A tryptophan, the only one in the binding site, sits in a loop of the target, dihydrofolate reductase from Planctomycetia. The rest of the site mixes hydrophobic side chains with several arginines and lysines.

Target sequence: MPRLSLLVAVARNGVIGNRGELPWRLSADLKRFKQLTLGQTVLMGRKTYESIVAALGKPLPGRVSLVLSRQAEPVSVEATLPSVAIDGAGQVLLVRDVAAALSLAREQSELFVVGGGEIYALTLPQADRLYWTWVEAEPAGDTSFPRVEWNEWKLQQETRYTADARNQYDTTFAIYERAPT

Starting design, a 71-residue helical minibinder: MTYSLDEIADAINAFFDAAAGGDEEDRRRREEARQSVFDLLDLLFLSKPDTDELTEEELQRVMRLARRLLQ

The predicted pose of the binder on its target:
């Protein structure tokens, strides 16, 4: 089974988005997102997927994108993921639920959840790892990350970044792993 | 010719800063447009497999969207 990892940036007030857009511009966080997800399998909601295709005319290259859709066909227990080259066309599969996504990705070391807010809420109870950016801001927004019970999580590493011309706010990038029970 | 992510971000901000003015609705509309343009830039950057640089065509696409949204 893959490690289920959530990749997110969260403001002090819990906000992660506004009207389908990020409420910040953080170049360092974007570069890290790319580094973590190239060549990997990502899980996203339908709205996130549609926004990518509307903007690019294609799926994100170099990833296998699992798109959560309640109308998707059931996935065979024997089905596996296609190969993806880092510099190749993106691959897209529809999945009905998180269990189907995990089954398809069972031979992968990690499955990255990349949003939106509903998808984070569905996956957080099962998540093994958080790739988490604390954003030192309180922007207006209509989408927030679900409540996290932080006593269930152990900080593994963190790095602080100071705002500059290309990063609107101070941030702290942290990796949390779910504590053993 | 290629451009860093940061060089294109600077060009976007310069464009929108030069268009500053108007009432609160104009400012809100401009900020929504700016963020939409940055969302496109972000997706183009994420689509690049082994470089942090973008092409002249990608810069032009980003700036065309910026001009269209401010019309």

All structures and outcomes here are computed, and none has been confirmed by experiment. Mutations are always in the binder, and the residues they contact are the target's.

## Variant 1: Q35N/D39F

In binder helix 2, Q35 hydrogen-bonds to target R25 and the backbone of L22 and W24, while D39 lies against E21. Modeled together, the mutations appear to enhance binding greatly, and this variant becomes the reference, the design that further mutations build on. N35 keeps only the R25 bond, and F39 packs against E21, S51 and A55. Removing an acid beside E21 plausibly helps, though neither mutation is tested alone.

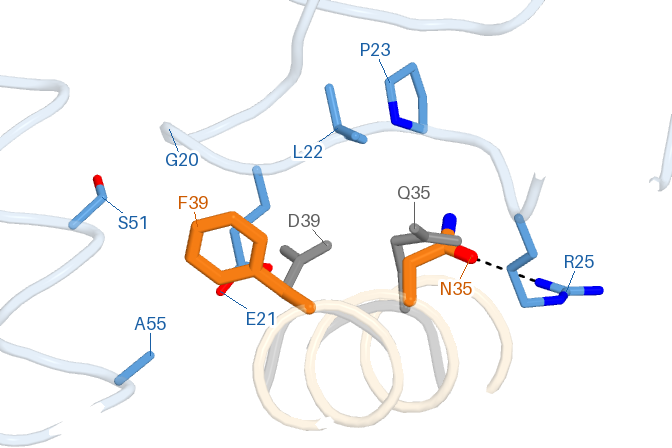
Q35N/D39F near target E21, R25, S51 and A55, with old side chains gray, new ones orange and target residues blue. Each close-up shows one of several predicted models, with close polar atoms joined by dashes; the text counts only contacts that most of the models share.

## Variant 2: F39S/L40E

Binder F39 rests on target E21, S51 and A55, and L40 grazes A55 and L56. The predicted result is a large loss of binding relative to the reference. S39 retains only E21, and E40 brushes A55. Lost packing or a charge beside a nonpolar patch could be responsible.

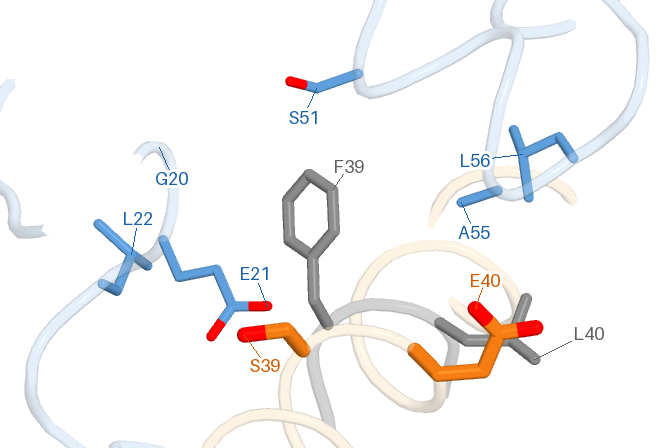
F39S/L40E near target E21, S51, A55 and L56.

## Variant 3: N35S/L43Q/F45L

Binder N35 bonds to target R25, L43 contacts I52 and L56, and F45 lies across L30, K31 and K34. With these mutations, engagement will likely be severely impaired. The binder cannot be placed reliably, so its new contacts are unknown. Disturbing two hydrophobic contacts at once is a possible cause.

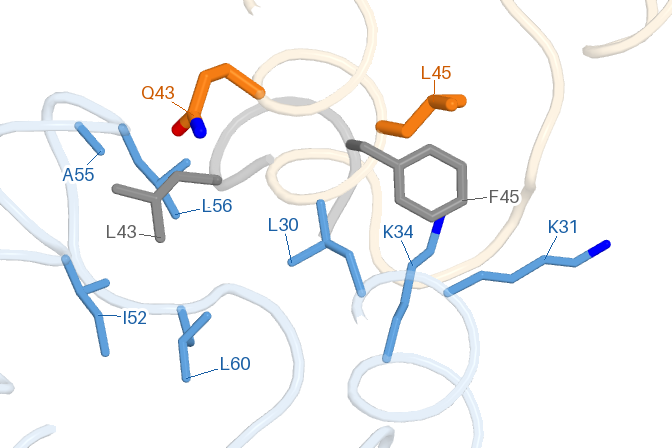
L43Q and F45L near target L30, K31, K34, I52 and L56.

## Variant 4: E32R

E32, in binder helix 2, forms a salt bridge with target R19. The modeled charge reversal appears to enhance binding, and it is carried forward. R32 now places a positive charge near R19, so the contacts do not explain the gain.

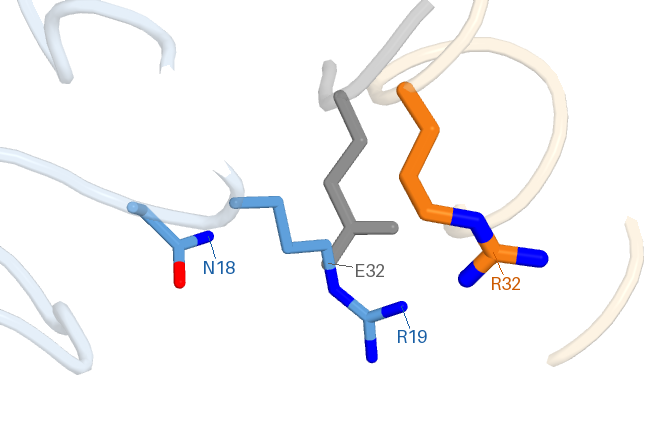
E32R beside target N18 and R19.

## Variant 5: S36A/T51S

Binder S36 hydrogen-bonds to target E21, and T51, in the loop after helix 2, bonds to K34 through its backbone. Predicted binding is on a par with the reference, which stays unchanged. The backbone bond survives, while A36 loses E21, suggesting that this hydrogen bond contributes little.

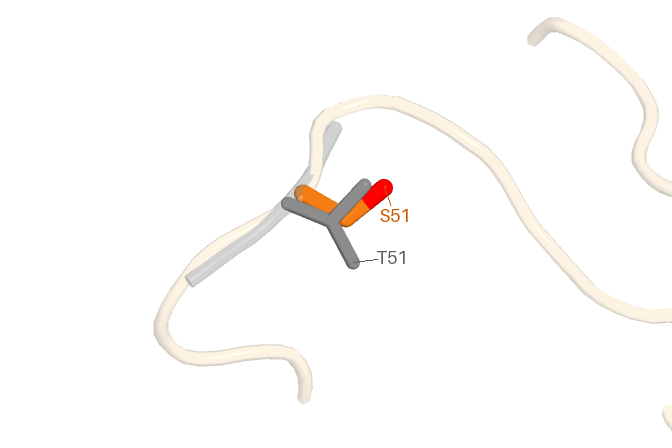
T51S, with no target residue close enough to be drawn.

## Variant 6: F38W

F38, in binder helix 2, leans on target R25. If the binder takes on F38W, engagement will likely be preserved, and the reference keeps F38. The larger ring also reaches R166, but binder F39 and L44 lose packing elsewhere, which may cancel the benefit.

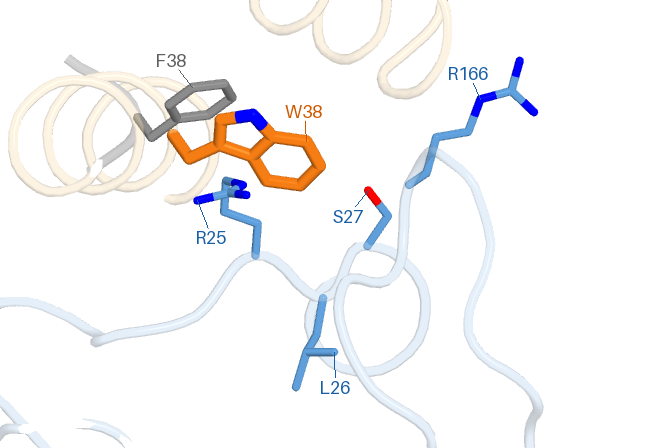
F38W among target R25, L26, S27 and R166.

## Variant 7: L46R/K48E

Binder L46 nestles among target L30, F33, K34 and L60, and the backbones of L46 and K48 bond to R63 and K34, respectively. In the model, the pair appears to impair binding severely. No dependable arrangement of the complex emerges. Arginine probably suits this largely hydrophobic pocket poorly, though K48E may share the blame.

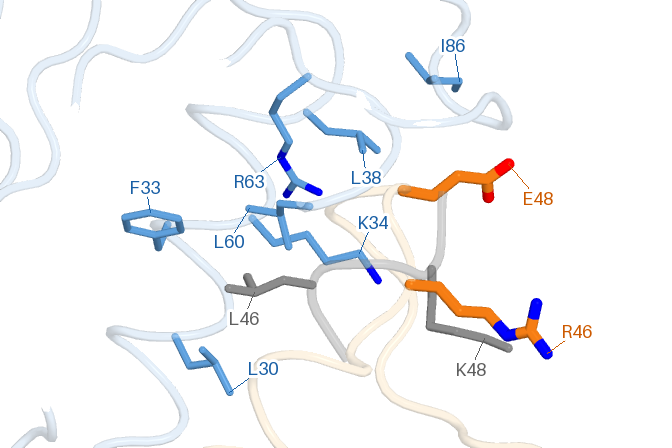
L46R/K48E laid onto the reference's pose, near target L30, F33, K34, L60 and R63.

## Variant 8: F39R

Binder F39 still contacts target E21, S51 and A55. The computed result for arginine is a loss of binding relative to the reference. R39 hydrogen-bonds to S51 but forms no salt bridge with E21, apparently a poor exchange for the ring's packing.

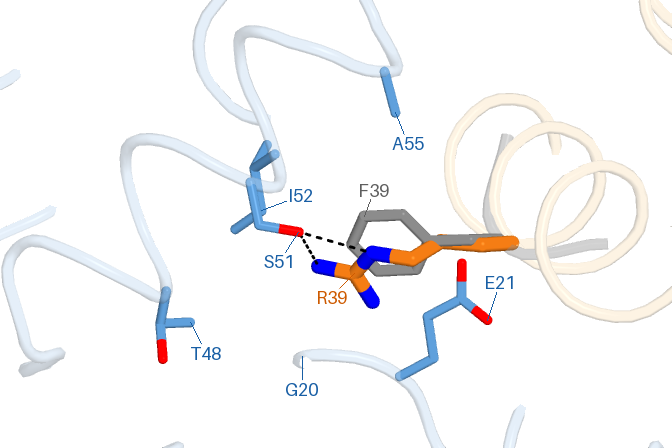
F39R near target E21, S51, I52 and A55.

## Variant 9: D10S/D42N/L44K

D10, in binder helix 1, pairs with target R166, while D42 and L44 in helix 2 touch L30 and L56, respectively. With all three replaced, engagement is expected to be greatly impaired. S10 loses the salt bridge, K44 only skims L56, and N42 stays on L30. The first two changes are plausible causes, but neither is isolated.

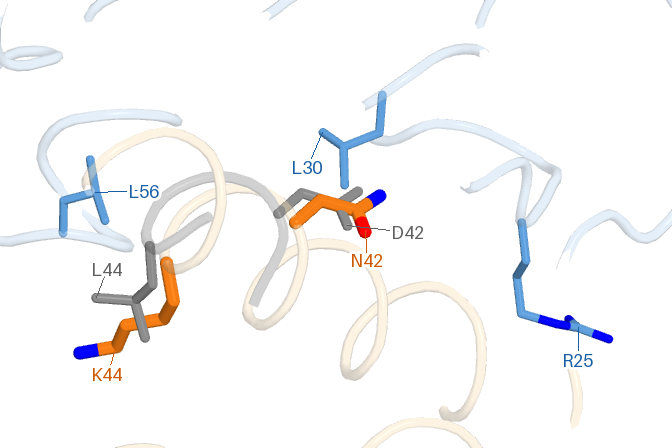
D42N and L44K near target R25, L30 and L56.

## Variant 10: R34I/F38W/D42G

Along binder helix 2, R34 has no steady partner, F38 meets target R25, and D42 meets L30. The modeled combination appears to enhance binding and becomes the reference. I34 packs against R25, W38 spans R25, S27 and R166, and G42 hardly reaches L30. Binder D6 gains bonds to S27 and K31, while F39 leaves S51 and A55, and L44 leaves L56. Since F38W alone is neutral, the gain probably requires at least one of its companions.

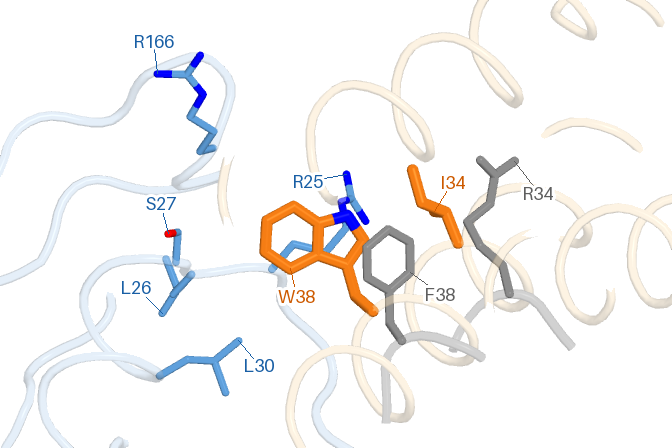
R34I and F38W near target R25, S27 and R166.

## Variant 11: D6F/G42L/F45A

Binder D6 bonds to target S27 and K31, G42 grazes L30, and F45 covers L30, K31 and K34. Predicted binding shows a large loss against the reference. F6 keeps only a contact with R166, and A45 packs against L30 alone, though its backbone bond to K34 remains. L42 also settles on L30, apparently too little to offset the losses around K31.

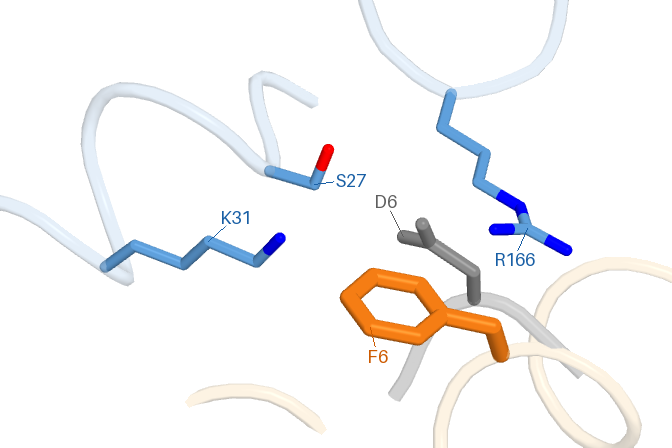
D6F beside target S27, K31 and R166.

## Variant 12: L46Y

Binder L46 now sits against target F33 and K34. With tyrosine here, engagement will likely be preserved, and the reference stands. Y46 contacts L30 and F33 and keeps the backbone bond to R63, suggesting that the pocket accepts another bulky, uncharged side chain.

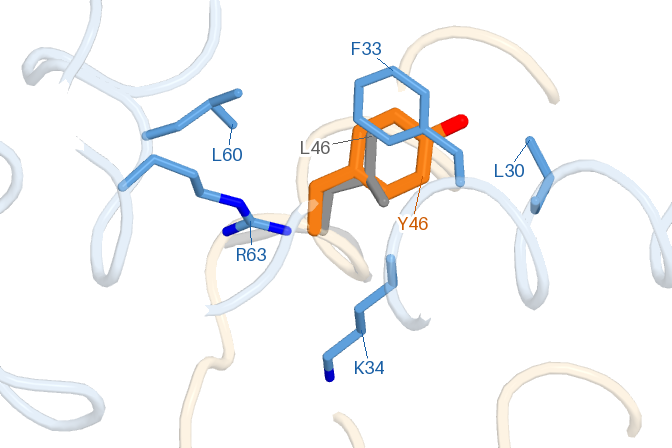
L46Y among target L30, F33, K34, L60 and R63.

## Variant 13: A18R

A18, in binder helix 1, makes no lasting target contact. The modeled arginine appears to leave binding unaffected and is not kept. R18 finds no partner either, as expected for a position outside the interface.

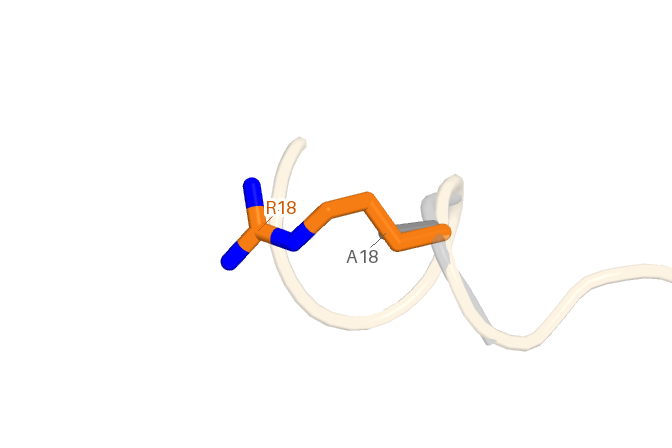
A18R, with no target residue near enough to show.

## Variant 14: F39N

Binder F39 now lies against target E21 and L22. The predicted result is parity with the reference, which retains F39. N39 keeps both contacts and adds a hydrogen bond to the L22 backbone. With S51 and A55 no longer engaged by this position, the ring seems dispensable.

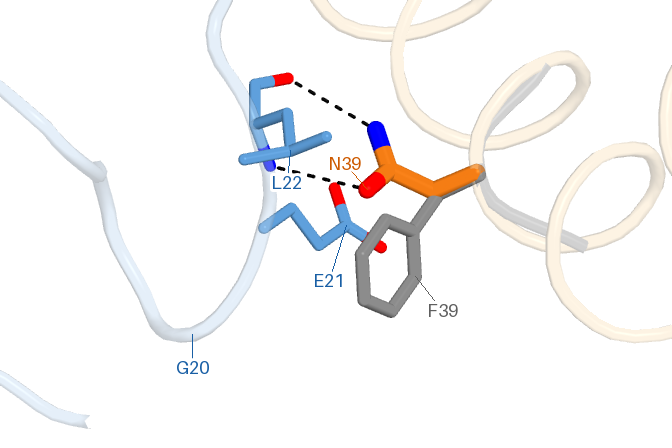
F39N beside target G20, E21 and L22.

## Variant 15: L5S/D6G/P49K

Binder L5 contacts target S27, L30 and K31, D6 bonds to S27 and K31, and loop residue P49 rests on P61. If the binder takes on these mutations, engagement will likely be impaired. S5 loses its contacts, G6 makes only a backbone bond to R166, and K49 shifts to I86. A looser hold by helix 1 may explain the loss, although the loop change could contribute.

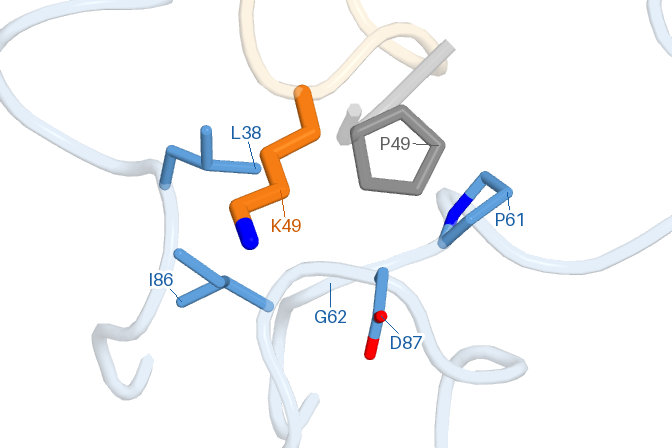
P49K near target P61, G62 and I86.

## Variant 16: L5V

Binder L5 packs against target S27, L30 and K31. Valine, as modeled, appears to leave binding unaffected and is not adopted. V5 only brushes L30 and K31, so close packing here seems unnecessary.

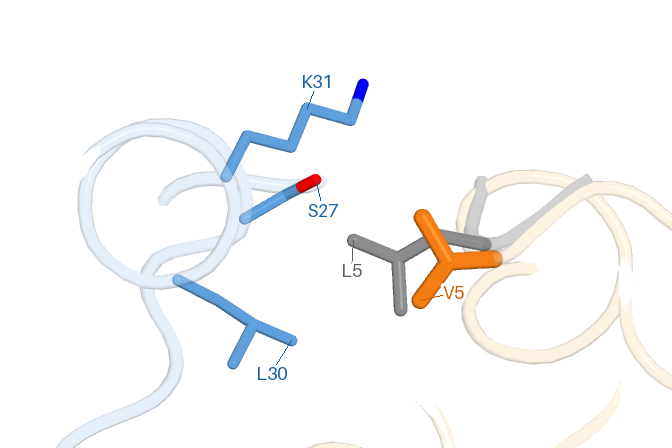
L5V beside target S27, L30 and K31.

## The final design

The best design is variant 10, which carries E32R/R34I/Q35N/F38W/D39F/D42G and is predicted to bind far better than the starting design.

Final sequence: MTYSLDEIADAINAFFDAAAGGDEEDRRRRERAINSVWFLLGLLFLSKPDTDELTEEELQRVMRLARRLLQ

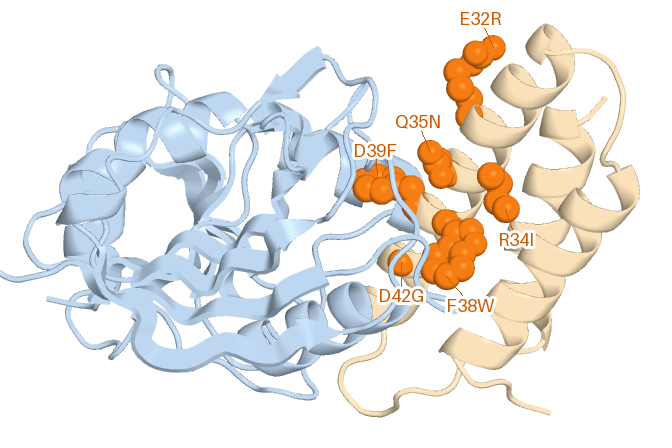
The final complex, with the target pale blue, the binder pale orange and side chains that differ from the start as orange spheres.

## What the target wants

The predictions favor a binder whose helix 2 presents large hydrophobic side chains: L43 against target I52, F45 across L30, K31 and K34, and leucine or tyrosine at 46 against F33. Acids on helix 1 complement the target's positive charges, with binder D6 pairing with K31 and D10 with R166. Support for these positions comes mostly from combined mutations, so their individual weights are uncertain.

Along the target loop from E21 to R25, the favored combinations are binder N35 with F39, and I34 with W38 and G42. Position 39 seems to prefer an uncharged side chain that can pack, with asparagine matching phenylalanine in the final design. Arginine is favored over glutamate at 32 for no evident reason, while binder positions 5, 18, 36 and 51 tolerate valine, arginine, alanine and serine, respectively.

The predictions argue against arginine at binder position 39. More tentatively, they disfavor new charges at 40, 44 or 46, a polar residue at 43, a smaller one at 45, and removal of the acids at 6 and 10.